Side-chain replacements in a minibinder against human gamma-crystallin C

The target is human gamma-crystallin C: GKITFYEDRAFQGRSYETTTDCPNLQPYFSRCNSIRVESGCWMLYERPNYQGQQYLLRRGEYPDYQQWMGLSDSIRSCCLIPQTVSHRLRLYEREDHKGLMMELSEDCPSIQDRFHLSEIRSLHVLEGCWVLYELPNYRGRQYLLRPQEYRRCQDWGAMDAKAGSLRRVVDLY

The starting binder is: RSAAEIKAEDLAFFRKQAEKNYKLILKAERRGKDTSLARELHRELQAALAGEDVEEARAVARDMRNFLEMKYGFPPSDFQ

Modelled complex:
Amino acid sequence: GKITFYEDRAFQGRSYETTTDCPNLQPYFSRCNSIRVESGCWMLYERPNYQGQQYLLRRGEYPDYQQWMGLSDSIRSCCLIPQTVSHRLRLYEREDHKGLMMELSEDCPSIQDRFHLSEIRSLHVLEGCWVLYELPNYRGRQYLLRPQEYRRCQDWGAMDAKAGSLRRVVDLY
Amino acid sequence: RSAAEIKAEDLAFFRKQAEKNYKLILKAERRGKDTSLARELHRELQAALAGEDVEEARAVARDMRNFLEMKYGFPPSDFQ
């Protein structure tokens, strides 16, 4: 993967390019107003050490921070989302991987339609990265899910257990 | 820049995005897609903009972009 950050809009000003995770971007620029994602999918964070608001960026050009729905020009850490050949995720009705369990390997536009649940209280991501949305049809708050166990919704950063849709993170361009 | 200037800049951006989103909705309709949800989101975005509610406009614009991308296959470049 490759990403370039620019201090000014329209890919102008001081720039910094990386192909790897960066837990602290502060040494390289003071503001970020445009970005080029040449390859891979990237998660960007408002604060250092993967903290604060987060933005998923796919391959493409973002000539101002509003293009990634950003609150401001503050980007202070980033990580490359690993590419995988396959995706597997398990959803659980109850905390700690208890209750009804369902497995996904493809995008799911409505968890309620497919599994008749509107809340998911724990997750186990077996392969690939996924994005969970609180409402069907990829609406609402979103959360990056990595290959790991999530024993309760607070573990993926949510304030409640609403879960409406899921998509795979894939670099398809 | 002041908070008021940032808000005005964001509103101007989302007004332009609403225009671009509508063109993409029309493109999806010509392809034979059901656009009823996309048009509902467009109405919500227009309402937020009319009320100058920048936070609601951003939330709806985000939802619209995700939906248009996932359901109709529009790449990031189509929103620019």
């Amino acid at each position: 993967g490759k990403i370039t950050f620019y201090e000014d809009r329209a890919f102008q000003g001081r720039s910094y390019e990386t192909t790897t995770d960066c837990p602290n971007l502060q040494p390289y620029f003071s503001r970020c107003n445009s970005i080029r994602v040449e390859s891979g999918c990237w998660m960007l964070y408002e604060r250092p050490n993967y903290q604060g608001q987060q933005y998923l960026l796919r391959r493409g050009e973002y000539p101002d921070y509003q293009q990634w729905m950003g609150l401001s020009d503050s980007i202070r850490s980033c990580c490359l989302i690993p590419q995988t050949v396959s995706h597997r995720l398990r959803l659980y009705e109850r905390e700690d991987h208890k209750g009804l369990m369902m497995e996904l390997s493809e995008d799911c536009p409505s968890i309620q339609d497919r599994f008749h649940l509107s809340e998911i209280r724990s997750l186990h991501v077996l392969e690939g990265c996924w994005v969970l949305y609180e409402l069907p049809n990829y609406r609402g708050r979103q959360y990056l899910l990595r290959p790991q166990e999530y024993r309760r919704c607070q573990d993926w950063g949510a304030m409640d257990a609403k879960a409406g849709s899921l998509r795979r993170v894939v670099d398809l361009y | 820049r002041s908070a008021a200037e940032i808000k005005a800049e964001d509103l101007a951006f989302f007004r332009k995005q609403a225009e671009k989103n509508y063109k993409l909705i029309l493109k999806a309709e010509r392809r034979g897609k059901d656009t009823s949800l996309a048009r509902e989101l467009h109405r919500e975005l227009q309402a937020a903009l009319a009320g100058e509610d920048v936070e609601e406009a951003r939330a709806v614009a985000r939802d619209m972009r995700n939906f248009l991308e996932m359901k109709y296959g529009f790449p990031p470049s189509d929103f620019q």

All structures and outcomes described here are computed predictions, and none has been checked by experiment.

Candidate 1 applies D10→Q + M70→F to the starting binder, the initial template. D10, in helix 1, hydrogen-bonds to target Q66, and M70, in helix 3, rests against target D107, Y138 and R167. Predicted affinity is lower, and the template stands. Q10 loses the hydrogen bond, while F70 trades target D107 for Y173. Either replacement could be responsible.

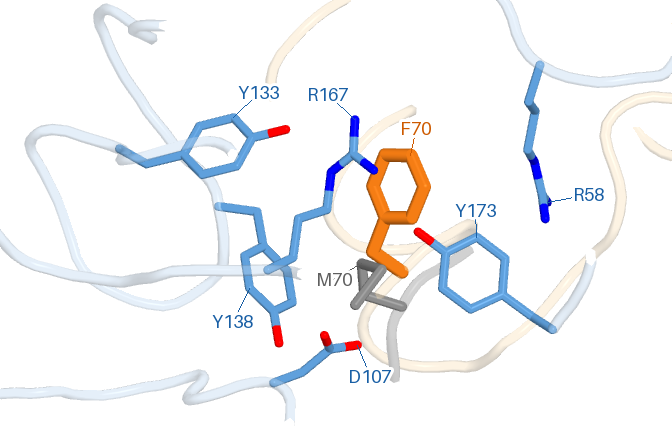
Binder M70→F near target D107, Y138, R167 and Y173, with the old side chain gray, the new one orange and target residues blue. Only one of the repeated predictions is pictured each time, with dashes for its possible hydrogen bonds; some don't hold up in repeat predictions, and the text doesn't count them.

Candidate 2 combines R65→K + P76→V. R65, in helix 3, touches target M69 and hydrogen-bonds to the side chain and backbone of target Q67; P76, in the C-terminal loop, grazes target R59, Y62 and Y173. The pair performs about like the template in silico and is not kept. K65 loses the side-chain bond, while V76 settles against target R58 and Y62, so a loss and a gain may cancel.

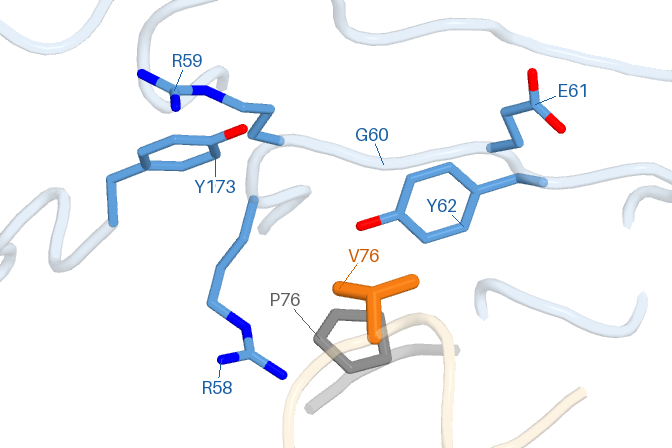
Binder P76→V beside target R58, R59, Y62 and Y173.

Candidate 3 carries D10→N + F67→Y. D10 bonds to target Q66, and F67, in helix 3, lies against target N137. This candidate outperforms the template in silico and takes its place. Both contacts survive, and N10 also meets target L71 and hydrogen-bonds to its backbone. Asparagine has the reach of aspartate but can donate hydrogen bonds, a plausible advantage, although Y67 may contribute too.

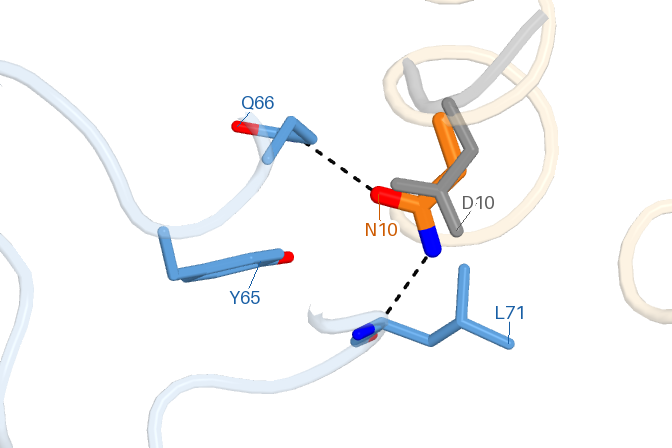
Binder D10→N with target Y65, Q66 and L71.

Candidate 4 makes P76→V alone, where the proline now only brushes target R58. Predicted affinity is essentially unchanged, so proline stays. Valine makes the same faint contact, apparently offering the target nothing new.

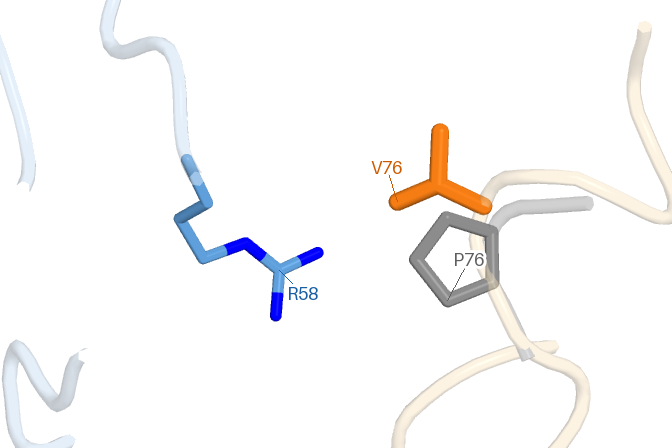
Binder P76→V next to target R58.

Candidate 5 introduces R58→I in helix 3. This binder arginine lies against target M69 and L71 and hydrogen-bonds to target Q53 and the M69 backbone. Predicted affinity is far lower, and arginine is retained. Isoleucine keeps the nonpolar contacts but cannot form those bonds, and binder N10 and F14 lose contact with target L71. Hydrophobic contact alone seems insufficient here.

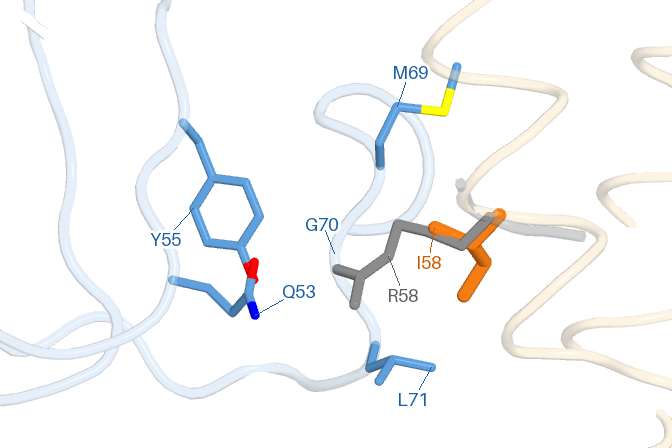
Binder R58→I among target Q53, M69 and L71.

Candidate 6 pairs N10→Q + M70→F. N10 bonds to target Q66 and the L71 backbone, while M70 contacts target D107, Y138 and R167. The pair underperforms the template by a wide margin in silico and is dropped. Q10 only skims target Q66, and F70 exchanges target D107 for R58. Glutamine may be too long to reproduce the bonds of asparagine, but its effect is again inseparable from that of F70.

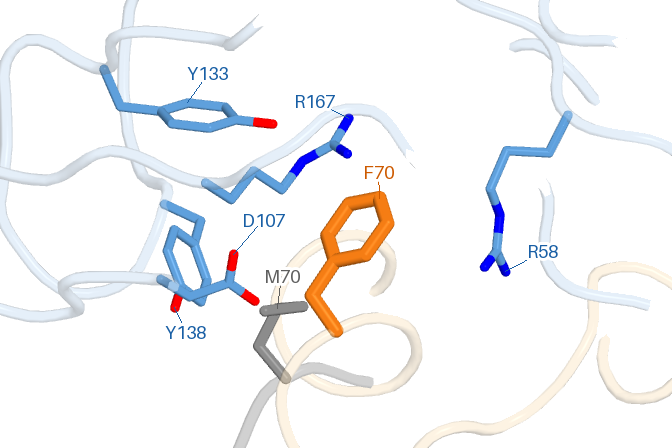
Binder M70→F with target R58, D107, Y138 and R167.

Candidate 7 changes that same asparagine, the partner of target Q66 and L71, by itself: N10→W. Predicted affinity is much lower, so N10 remains. Tryptophan spreads over target Y65, Q66, M69 and G70 without hydrogen-bonding, and binder F14 and E55 part from target L71. The site appears to reward a compact polar group over a large contact surface.

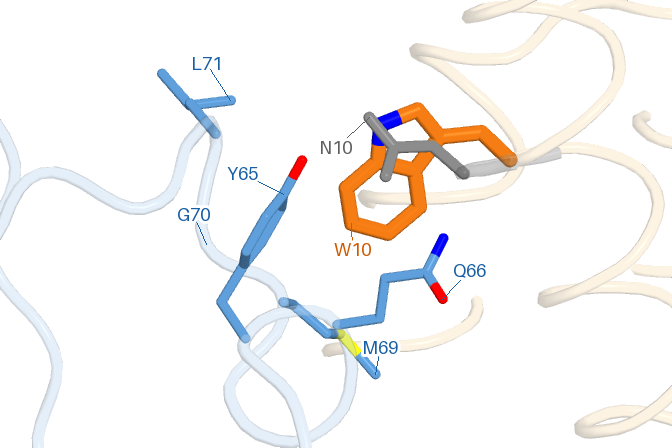
Binder N10→W near target Y65, Q66, M69, G70 and L71.

Candidate 8 makes Q46→E + P75→R, in helix 2 and the C-terminal loop respectively. Neither original residue has a lasting contact with the target. Predicted affinity is higher, and both replacements enter the template. E46 still makes no stable contact, and R75 approaches the like-charged target R58, so their own contacts do not explain the gain. It may be indirect: binder R65 gains a bond to target Q67, and binder P76 and Q80 meet target Y62 and P63, respectively.

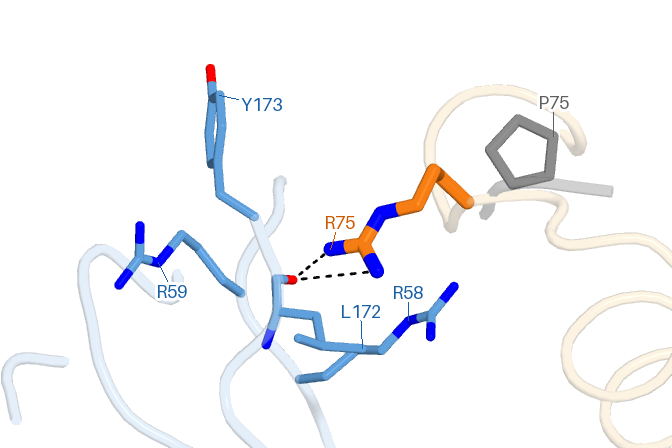
Binder P75→R near target R58, R59, L172 and Y173.

Candidate 9 returns to P76→V, with the proline now seated against target R58 and Y62. It slightly outperforms the template in silico and is carried forward. Valine keeps the contact with target Y62, and binder R62 gains a bond to the backbone of target G140. Since this replacement was neutral earlier, its small benefit probably depends on how the surrounding loop sits.

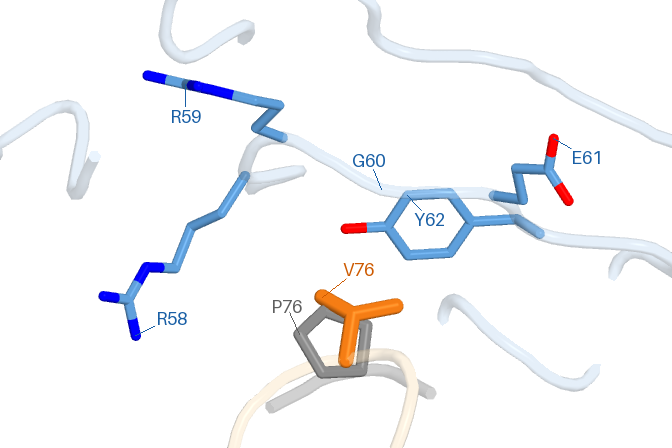
Binder P76→V alongside target R58, G60 and Y62.

Candidate 10 makes R62→I in helix 3, where the arginine touches target M69 and bonds to the backbone of target G140. In silico it underperforms heavily, leaving the template as it was. Isoleucine still reaches target M69 but loses the bond, and binder N10 and R65 lose bonds to target Y65 and Q67, respectively. A short, branched side chain may unsettle this wider polar network.

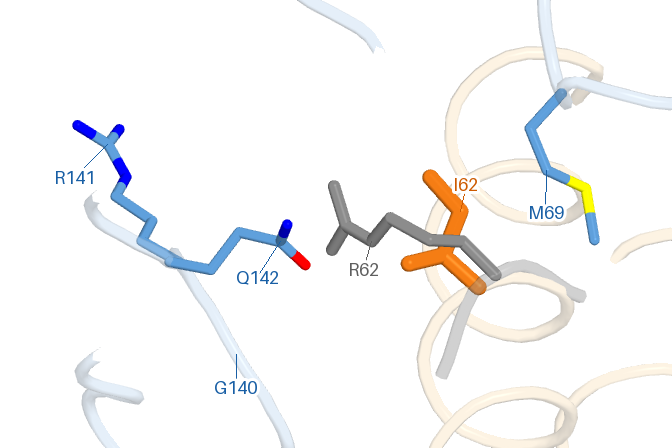
Binder R62→I with target M69, G140, R141 and Q142.

Candidate 11 carries F13→Q in helix 1, where the ring covers target D64, Q66 and Q67. Predicted affinity is higher, making this the new template. Q13 touches only target Q66, but binder F14 now meets that residue too, binder Q17 bonds to its backbone, and binder N66 bonds to target Q142. A flexible amide probably suits this polar patch better and lets its neighbors approach.

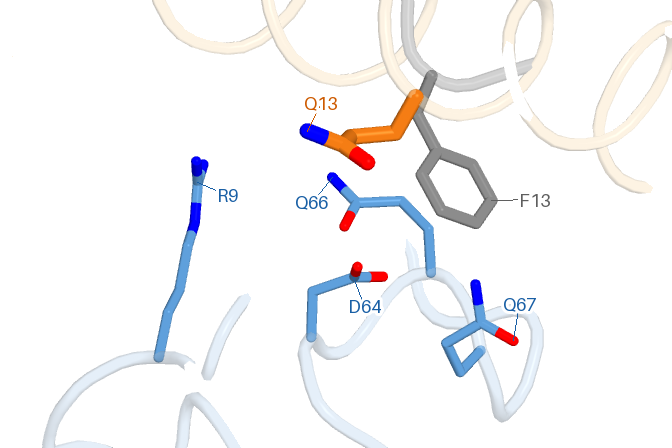
Binder F13→Q facing target D64, Q66 and Q67.

Candidate 12 combines A61→F + D63→Y in helix 3. A61 abuts target M69; D63 lies against target R139, forms a salt bridge with it and bonds to the backbone of target G140. The candidate falls far below the template in predicted affinity and is discarded. No reliable binding arrangement emerges, so new contacts cannot be described. Crowding by either aromatic ring is a reasonable guess.

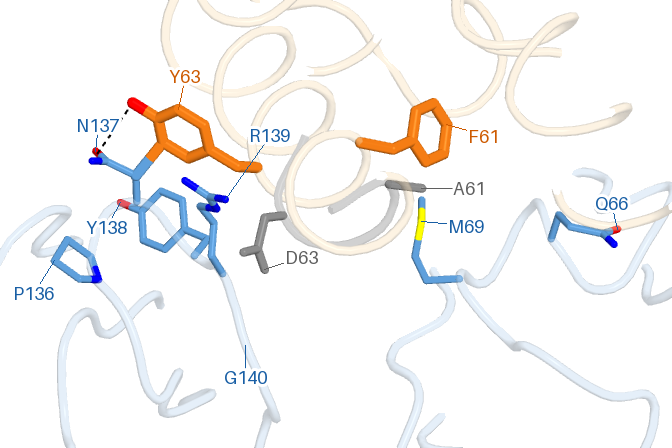
Binder A61→F + D63→Y with target M69, Y138, R139 and G140.

Candidate 13 alters only the aspartate that engages target R139 and G140, with D63→S. It roughly matches the template in silico, and D63 stays. Serine preserves the contact with target R139 and the backbone bond, although the salt bridges from binder positions 63 and 44 both disappear. Charge pairing with target R139 therefore seems dispensable.

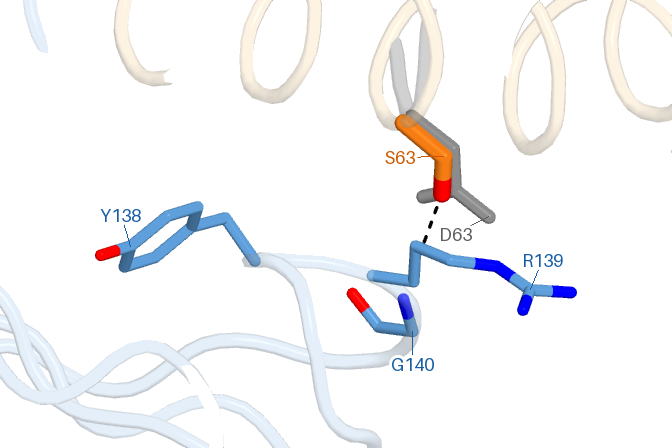
Binder D63→S beside target Y138, R139 and G140.

Candidate 14 makes Y67→L, removing the ring that leans on target N137. Predicted affinity hardly moves, and tyrosine is kept. Leucine has only a glancing contact with that asparagine, suggesting that close packing here contributes little.

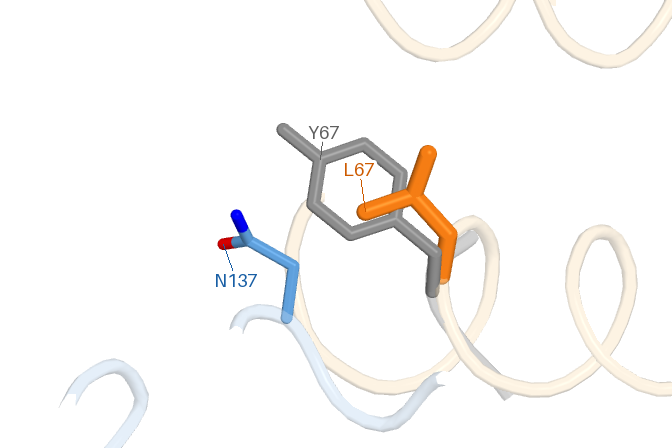
Binder Y67→L next to target N137.

Candidate 15 introduces R75→L. In the current template, this loop arginine lies along target Y173 and bonds to its backbone. The result is about level in silico, so R75 remains. Leucine loses the bond but stays against target Y173, and the backbone of binder F74 gains a bond to target R58. A positive charge appears unnecessary at this position.

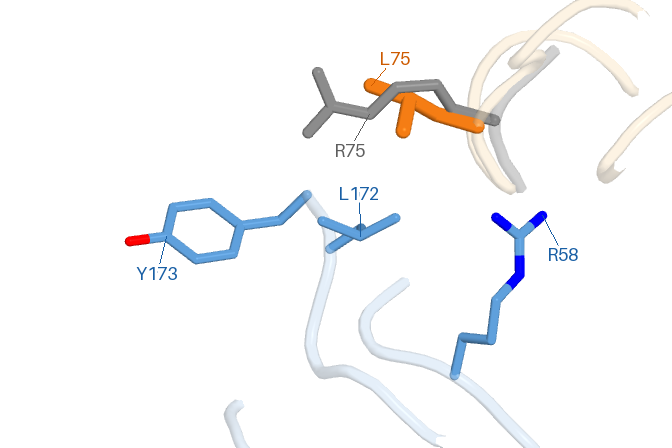
Binder R75→L near target R58, L172 and Y173.

Candidate 16 joins N21→R + R75→K. N21, in helix 1, has no persistent target partner, while R75 holds target Y173. Predicted affinity is slightly lower, and neither replacement is adopted. R21 merely grazes target M69, and K75 leaves target Y173 for a faint contact with target R58. Binder A61 and R65 also lose target M69, so the cost could arise at either site.

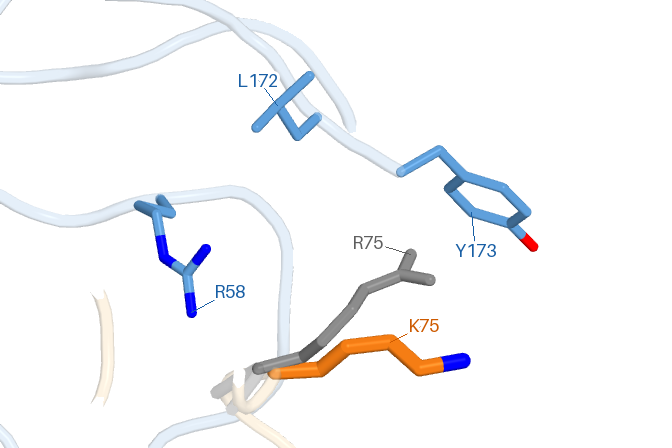
Binder R75→K with target R58, L172 and Y173.

Candidate 17 makes V76→A, where the valine nestles against target G60 and Y62. It slightly underperforms in silico, and valine stays. Alanine scarcely reaches those residues, and binder R75 loses its hold on target Y173. The larger side chain probably helps seat the loop.

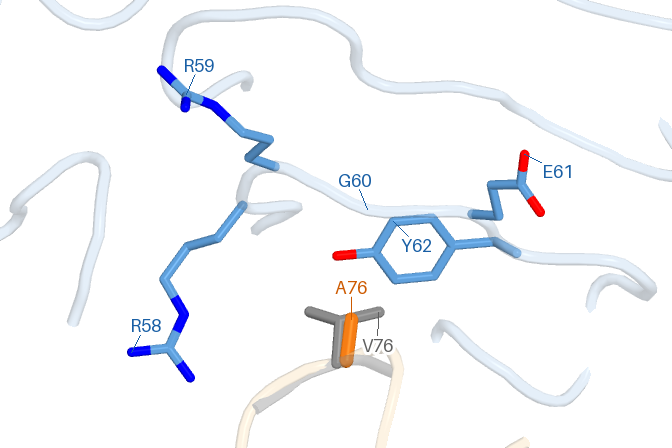
Binder V76→A beside target R59, G60 and Y62.

The best design overall is candidate 11, which carries D10→N + F13→Q + Q46→E + F67→Y + P75→R + P76→V. Its predicted affinity is far higher than that of the starting binder, and its interface is modelled with confidence. Its sequence is: RSAAEIKAENLAQFRKQAEKNYKLILKAERRGKDTSLARELHRELEAALAGEDVEEARAVARDMRNYLEMKYGFRVSDFQ

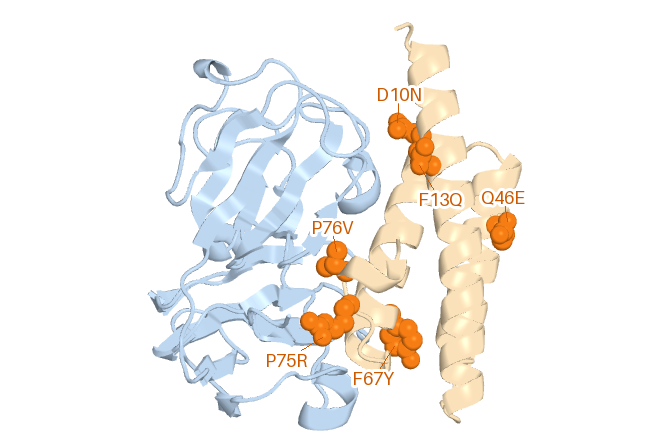
The final complex, with the target pale blue, the binder pale orange and side chains that differ from the start shown as orange spheres.

Against this target, the predictions favor polar side chains on helix 1 around target Q66 and L71: a compact asparagine at binder position 10, and glutamine over phenylalanine at 13. On helix 3 they favor arginines at 58 and 62, whose long chains lie against target M69 and whose tips can hydrogen-bond, though those bonds vary between models. Binder position 63 accepts aspartate or serine, both small and able to bond to the backbone of target G140. Binder R65, N66, E69 and M70 extend the interface across target Q67, Y138 and R167, but their separate contributions are not established.

The modelled interface is more tolerant elsewhere. Binder position 67 takes tyrosine or leucine, 75 takes arginine or leucine against target Y173, and 76 mildly prefers valine against target Y62. The predictions disfavor tryptophan at binder position 10, isoleucine at 58 or 62, glutamine at 10 together with phenylalanine at 70, and paired aromatic rings at 61 and 63.